Substitutions in an antibody Fv designed against a putative peptidoglycan binding domain

The target was a putative peptidoglycan binding domain-containing protein from Eubacteriales, modelled with this sequence: MVCRRRILRIGNWGDDVAILQNTLASLDYYTGPIDGIFGPLTRQAVMRLQADNGLVPDGIVGPLTYNVIDQLVP

The starting design was an antibody Fv: VH: QVQLVQSGAEVKKPGASVKVSCKAFGYTFTDYFIHWVRQAPGQGLEWVGWIYLEIGEANYAQKFQGRVTMTRDTSISTAYMELSRLRSDDTAVYYCARAETGSTSPDIWGQGTMVTVSS VL: DIQMTQSPSSVSASVGDRVTIACRASESVDKQLNWYQQRPGKAPQLLIYAASKLQSGVPSRFSGSGSGTDFTLTINSLQPEDFATYYCQQQYDDEDTFGGGTKLEIK

Folding the sequences together gives this model.
Amino acid sequence: MVCRRRILRIGNWGDDVAILQNTLASLDYYTGPIDGIFGPLTRQAVMRLQADNGLVPDGIVGPLTYNVIDQLVP
Amino acid sequence: QVQLVQSGAEVKKPGASVKVSCKAFGYTFTDYFIHWVRQAPGQGLEWVGWIYLEIGEANYAQKFQGRVTMTRDTSISTAYMELSRLRSDDTAVYYCARAETGSTSPDIWGQGTMVTVSS
Amino acid sequence: DIQMTQSPSSVSASVGDRVTIACRASESVDKQLNWYQQRPGKAPQLLIYAASKLQSGVPSRFSGSGSGTDFTLTINSLQPEDFATYYCQQQYDDEDTFGGGTKLEIK
């Protein structure tokens, strides 16, 4: 990767959050708006993805969660 | 109107704890973050942390980790910040401020609560 | 920790002047940068969020610009009520760090 991806959690916003939301939606975890705003629905989707993949469901997208997402989406 | 009203001034001795309240009026309490920001006399603003009111999850500045607890009581639309093991450099005005989940920027501020820590 | 440096620490200006205040982050904060005004004895008030978006009710003489590490607050045609202290704040990481403030004084 050209740049290190920032850790994402509730309260963050930006293009990287919109990308995350699209990815979570394509994996059937996220049903909210693709607005680039990490809110409660985005957090809930991350927690469900984390639980399904053996991670601590803390709702925080760090390196372990990014790695899971990368494995699930080519 | 939309406003945040904080509890009154406190005078505490070193080693004590203080709990400041922040009561919300005029909007749905649980759809927001409450930030806590302090300002020592003659100094700048210092972020203490936030609480997300719907689920009660809090995030604290590392400087305050282990000494601060942020809670809320949704039945009375009130957020709380408790700071323990007080010392003289905790003397400051403590503000609460709300932020929408969308913008996350603190837009409505309480009037501030002066906490004085002195022996 | 992302550190926020404001400059200048104080500035003297006259009513009607144009003033710029700078804020620099030690690391990129993208556009997650807020500006606040604090009048003496009052709580801070949000002026600008997301680097350049004007908060509702804030006069259009205030504007913000920048992205990444370098940000500017501009006040066109200063009014008497604009003499206050101004703070930037980043919200990019999990520490919502303020700058040290810039005091704008009447000349």

The site lay mostly on target loops, around Arg6 to Trp13 and Ile37 to Gly39, and extended to the helical residues Pro40 and Arg43. In the starting design, VH Phe33 and VH Tyr52 rested against target Ile10, VH Glu57 formed a salt bridge with target Arg43, and VL residues Lys31, Gln32 and Ala50 gathered around target Trp13. Binder residues are labelled VH or VL and numbered sequentially along each chain. All structures and binding effects described here were computed, and none was measured.

Predicted engagement of the target by the VH G102P mutant waned relative to the starting design, which served as the baseline. The glycine, in CDR-H3, had only grazed target Ile37, and the mutant could not be placed reliably on the target. Contacts did not explain the loss, although proline may have restricted a backbone shape that the loop needed.

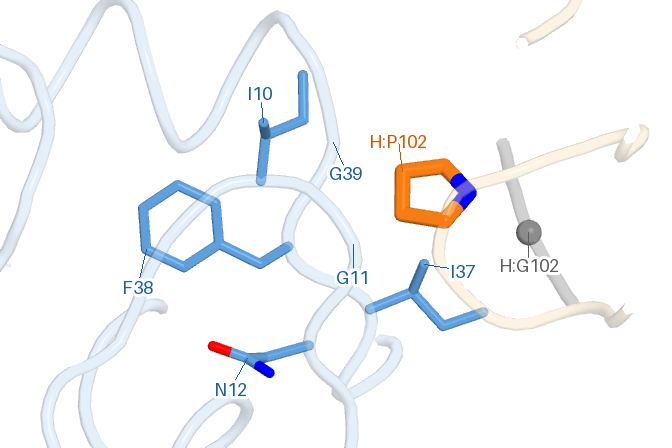
VH G102P is overlaid on the baseline pose near target Ile10, Gly11 and Ile37, with the old residue in gray, the new one in orange and target residues in blue. Only one of the repeated predictions is pictured each time, with dashes for its possible hydrogen bonds; the description keeps to bonds found in a majority of the models.

The mutant combining VH F33N and VL Q32Y was predicted to perform worse against the target than the baseline. VH Phe33 in CDR-H1 had covered target Ile10, while VL Gln32 in CDR-L1 had hydrogen bonded to target Arg6 and the backbone of Trp13. No dependable pose emerged. Either the loss of a hydrophobic ring or the added bulk beside Trp13 could have been responsible.

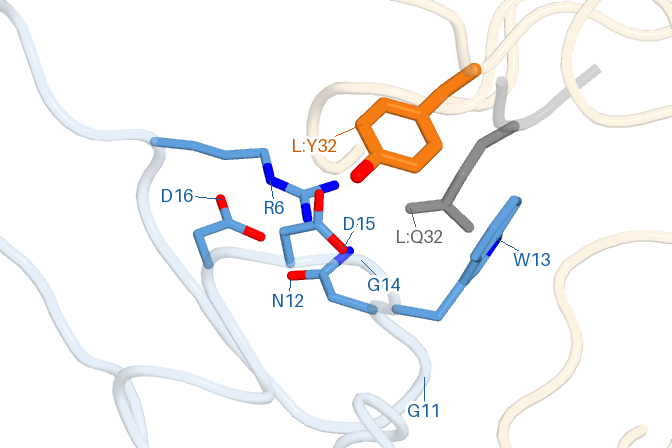
VL Q32Y is shown with target Arg6, Trp13 and Asp16.

The modelled interaction between the target and the VH E57W mutant suffered. This CDR-H2 substitution replaced the carboxylate paired with target Arg43 by a large, neutral ring. The resulting binding mode was uncertain, but the loss of a complementary charge was a plausible cause.

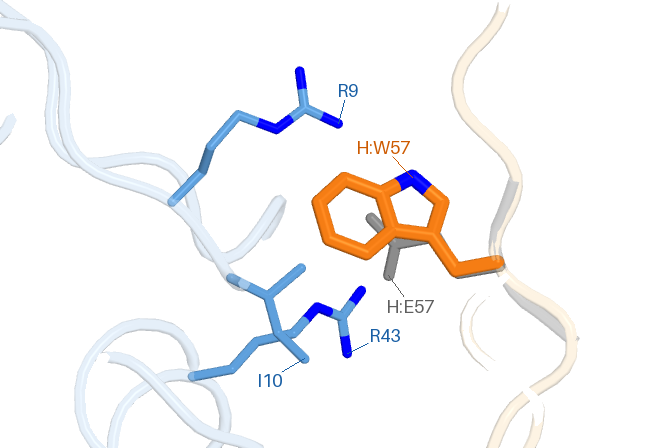
VH E57W is overlaid on the baseline pose beside target Arg9, Ile10 and Arg43.

Against the baseline, the VH W50L mutant lost on predicted affinity. VH Trp50, in CDR-H2, had made only glancing contact with target Arg9 and Ile10, and the mutant had no well-defined pose. So little contact hardly accounted for the result, and the indole may also have supported neighbouring binder residues. The starting design remained the baseline.

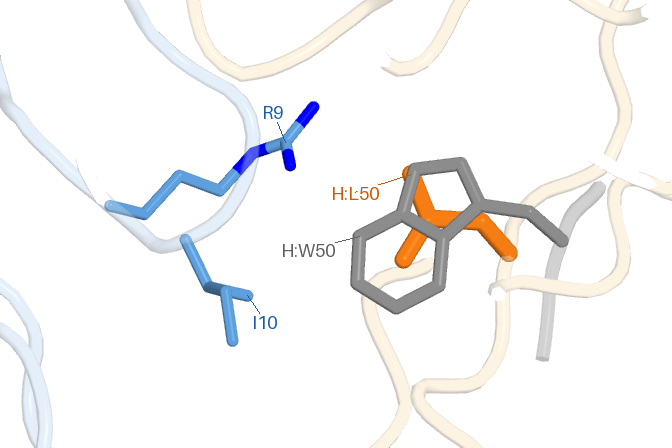
VH W50L is shown with target Arg9 and Ile10.

VL Q32H improved predicted binding and was carried forward. Like the glutamine, the histidine lay against target Trp13 and hydrogen bonded to its backbone. It gave up the bond to target Arg6 and formed one to the Trp13 side chain. The compact, polar imidazole thus appeared to suit the tryptophan well enough to outweigh the lost bond.

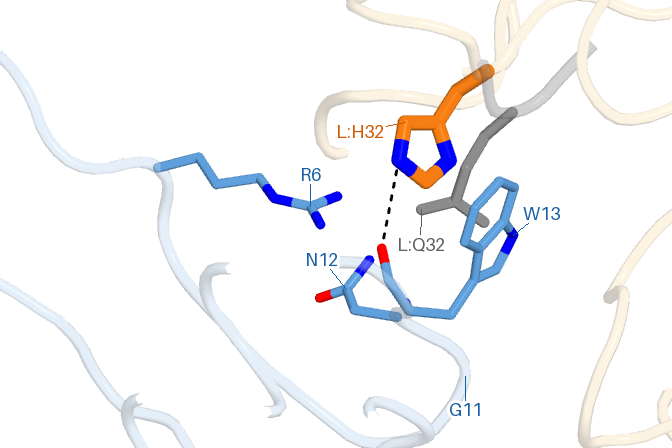
VL Q32H is shown with target Arg6, Asn12 and Trp13.

According to the prediction, the VL H32Y mutant bound the target far worse than the new baseline. The histidine that had hydrogen bonded to target Trp13 was gone, and no reliable complex was obtained. Tyrosine is longer and carries its polar group at the tip, so it probably could not make the same bonds in the available space. An aromatic ring alone was evidently insufficient.

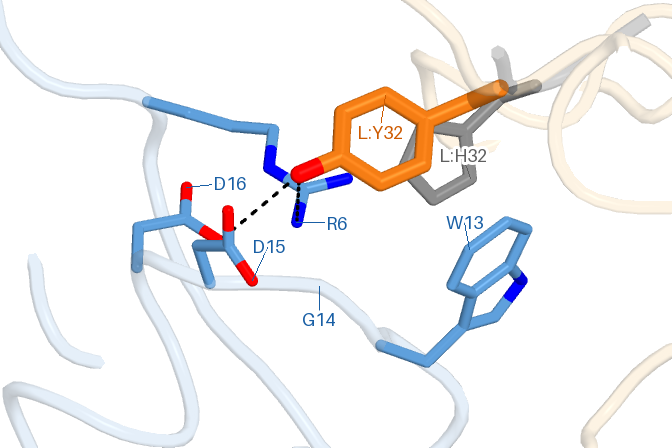
VL H32Y is shown with target Arg6, Trp13 and Asp16.

Computed engagement of the target by the mutant carrying VH G102K and VH S103F intensified. Both small CDR-H3 residues had merely brushed the target. VH Lys102 now lay against target Ile37, while VH Phe103 packed against target Trp13 and hydrogen bonded to it through its own backbone. The larger side chains presumably buried more nonpolar surface, though their contributions were not separated. Both entered the baseline.

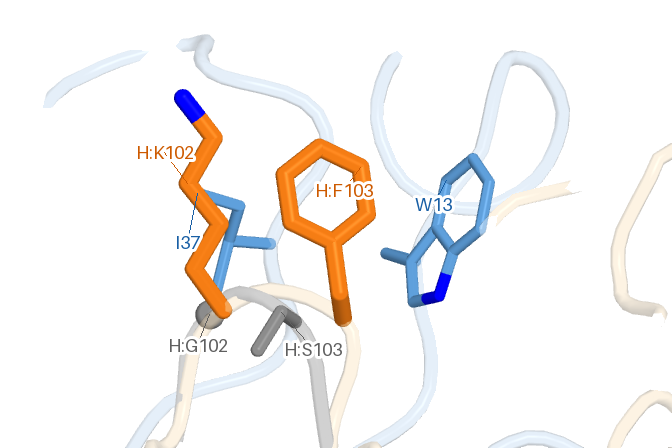
VH G102K and VH S103F are shown with target Trp13 and Ile37.

The predicted interaction between the target and the VH T101L mutant benefited greatly. The threonine, also in CDR-H3, had scarcely reached target Gly11 and Ile37, whereas leucine settled against Ile37 and Gly39. A glycine leaves the backbone accessible, and the longer aliphatic side chain probably fitted the surface this created beside Ile37. The substitution was retained.

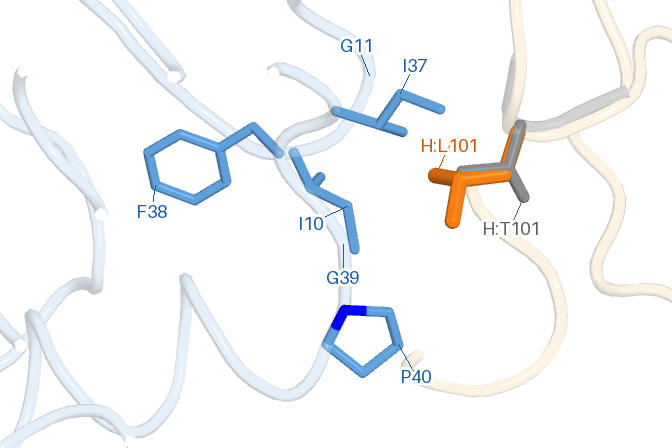
VH T101L is shown with target Gly11, Ile37 and Gly39.

The mutant combining VH D31G, VH Y52F and VH L101Y performed worse than the baseline in the prediction. VH position 31 made no lasting contact in either form, and VH Phe52 preserved the packing against target Ile10 and Pro40. VH Tyr101 reached target Pro40 as well as Ile37 and Gly39, but the backbone of VH Phe103 lost its hydrogen bond to target Trp13. The bulkier ring may have displaced CDR-H3, although no single substitution could be blamed. None was kept.

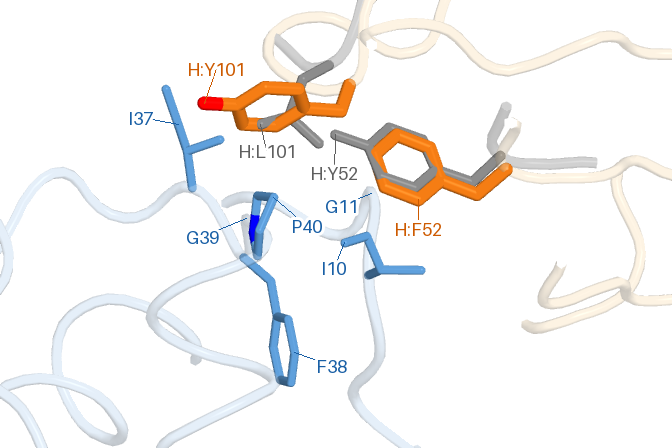
VH L101Y and VH Y52F are shown with target Ile10, Ile37, Gly39 and Pro40.

Against the baseline, the mutant carrying VH D31F, VH F103Y and VL D94Q won on predicted affinity, and all three substitutions were adopted. VH Phe31 had no stable contact with the target, and VH Tyr103 held target Trp13 as the phenylalanine had. The visible change was in CDR-L3. VL Asp94 had only skimmed target Ile7 and Arg9, whereas glutamine packed against both and hydrogen bonded to the Ile7 backbone and to target Asn12. Its longer reach and its amide, which can both donate and accept hydrogen bonds, offered a likely explanation, but its effect was not isolated.

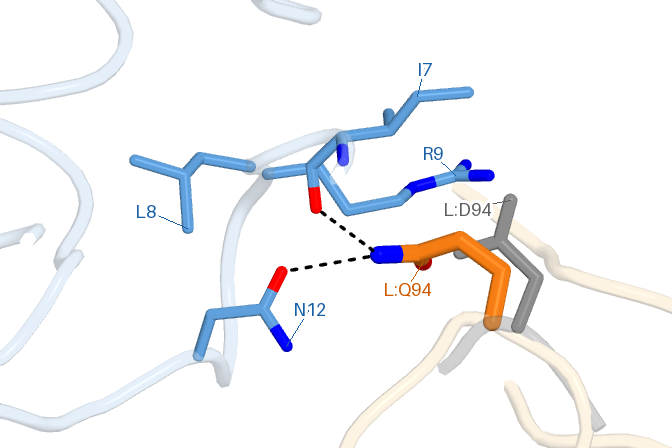
VL D94Q is shown with target Ile7, Arg9 and Asn12.

VL Y92Q had essentially no effect on predicted binding, and the baseline kept its tyrosine. The backbone at this CDR-L3 position still hydrogen bonded to target Arg6, although packing against that arginine disappeared, as did the bond from VL His32 to the side chain of target Trp13. The backbone bond, which requires no particular side chain, may have mattered more here than the ring.

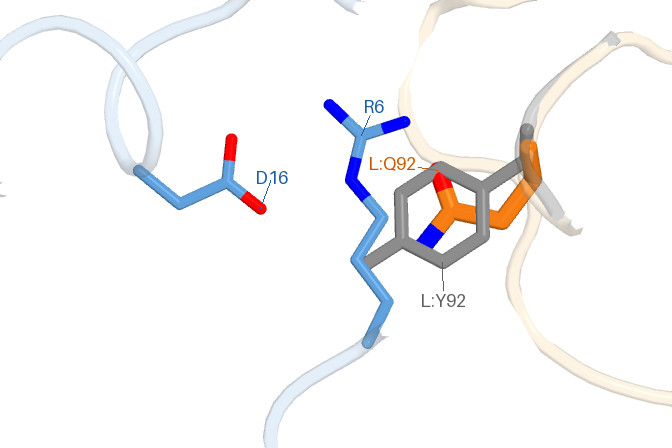
VL Y92Q is shown with target Arg6 and Asp16.

According to the prediction, the mutant with VH L101F and VL H32W bound far worse than the baseline. The leucine against target Ile37 and Gly39 and the histidine against target Trp13 both gave way to larger aromatic residues, and the complex could not be modelled with confidence. Crowding at either position would fit the earlier mutants with tyrosine there, but the two effects could not be distinguished.

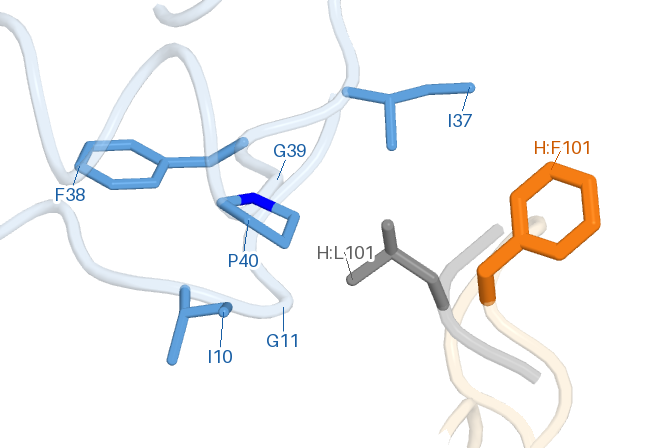
VH L101F is overlaid on the baseline pose near target Ile37, Gly39 and Pro40.

Modelled engagement of the target by the VH Y52L mutant waned sharply. In CDR-H2, the tyrosine had spanned target Ile10 and Pro40, whereas leucine reached only Ile10. VH Phe33 and VH Trp50 also lost their packing against Ile10, and the backbone of VH Ala58 lost its hydrogen bond to target Arg9. The spread of these losses suggested that the broad, flat ring helped seat this whole part of VH. Tyrosine stayed in the baseline.

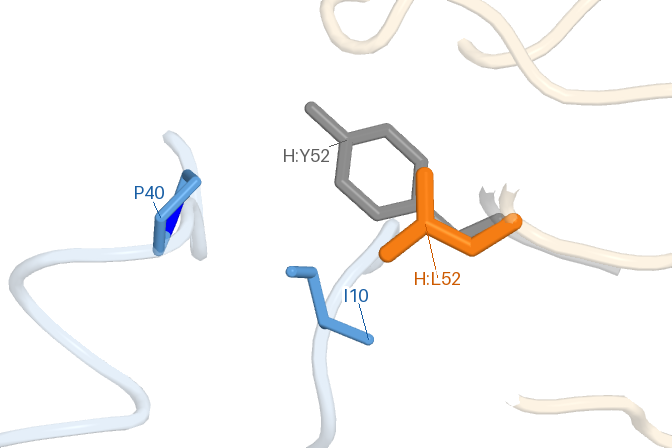
VH Y52L is shown with target Ile10 and Pro40.

The computed interaction between the target and the mutant combining VH E57D and VL Q94D suffered. In the baseline, VH Glu57 formed salt bridges with both target Arg9 and Arg43, but the shorter aspartate paired only with Arg43. VL Asp94 kept none of the glutamine's contacts with target Ile7, Arg9 and Asn12. New packing of VH Ile55 against target Pro40 did not compensate. Reduced reach at either position could have caused the decline, and neither substitution was kept.

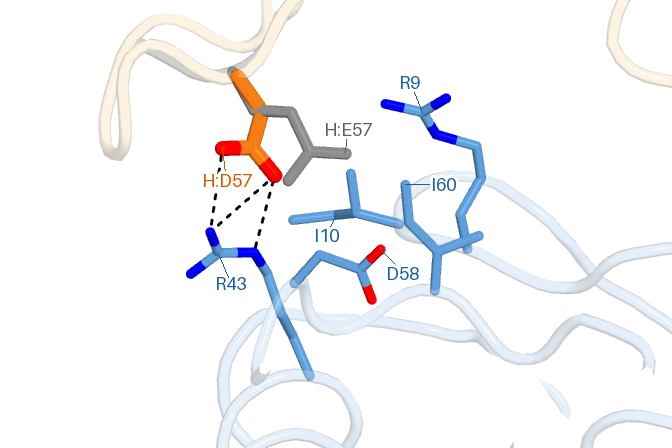
VH E57D is shown with target Arg9, Ile10 and Arg43.

Against the baseline, the VL H32N mutant roughly tied on predicted affinity, and histidine was retained. Asparagine lost the bond to the backbone of target Trp13 but still packed against that residue and hydrogen bonded to its side chain. The backbone of VL Tyr92 gained a bond to target Asn12, which may have offset the loss. A small polar residue therefore seemed adequate at VL position 32, even without a ring.

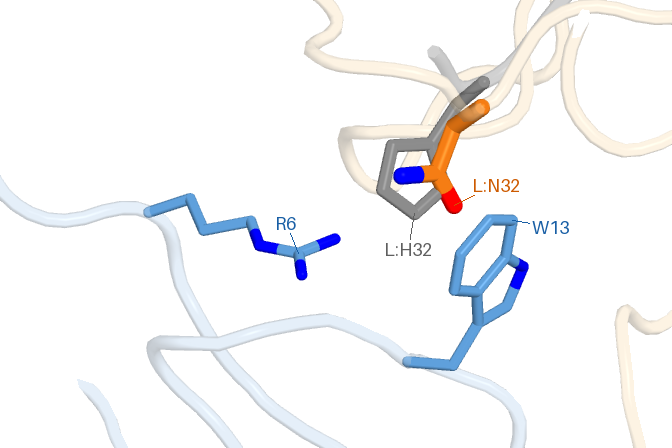
VL H32N is shown with target Arg6 and Trp13.

The best design overall was predicted to bind far better than the start. It carried VH D31F, T101L, G102K and S103Y together with VL Q32H and D94Q: VH: QVQLVQSGAEVKKPGASVKVSCKAFGYTFTFYFIHWVRQAPGQGLEWVGWIYLEIGEANYAQKFQGRVTMTRDTSISTAYMELSRLRSDDTAVYYCARAELKYTSPDIWGQGTMVTVSS VL: DIQMTQSPSSVSASVGDRVTIACRASESVDKHLNWYQQRPGKAPQLLIYAASKLQSGVPSRFSGSGSGTDFTLTINSLQPEDFATYYCQQQYDQEDTFGGGTKLEIK

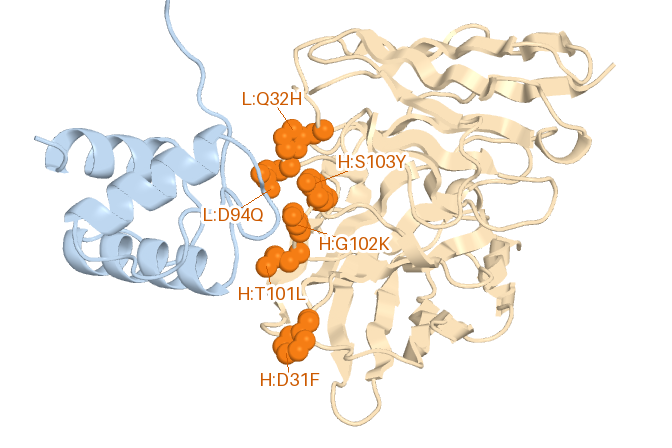
The whole final complex is shown with the target in pale blue, the binder in pale orange and the side chains that differ from the start as orange spheres.

Taken together, the predictions favored hydrophobic cover for target Ile10, Ile37, Gly39 and Pro40. The clearest requirements were an aromatic ring at VH 52, accompanied by VH Phe33 and VH Trp50, and leucine at VH 101. Target Trp13 was best served by a compact hydrogen-bonding residue at VL 32, either histidine or asparagine. An aromatic residue at VH 103 against Trp13 was favored jointly with lysine at VH 102 against Ile37. The polar part of the site appeared to reward reach, with glutamate at VH 57 spanning target Arg9 and Arg43 and glutamine at VL 94 bonding to target Ile7 and Asn12, although that evidence came mostly from combined substitutions.

VL 92 tolerated the loss of its ring, and VH 31 made no stable contact. The predictions disfavored proline at VH 102, leucine at VH 50 or VH 52, tryptophan in place of the charge at VH 57, and large aromatic residues at VL 32 and possibly at VH 101.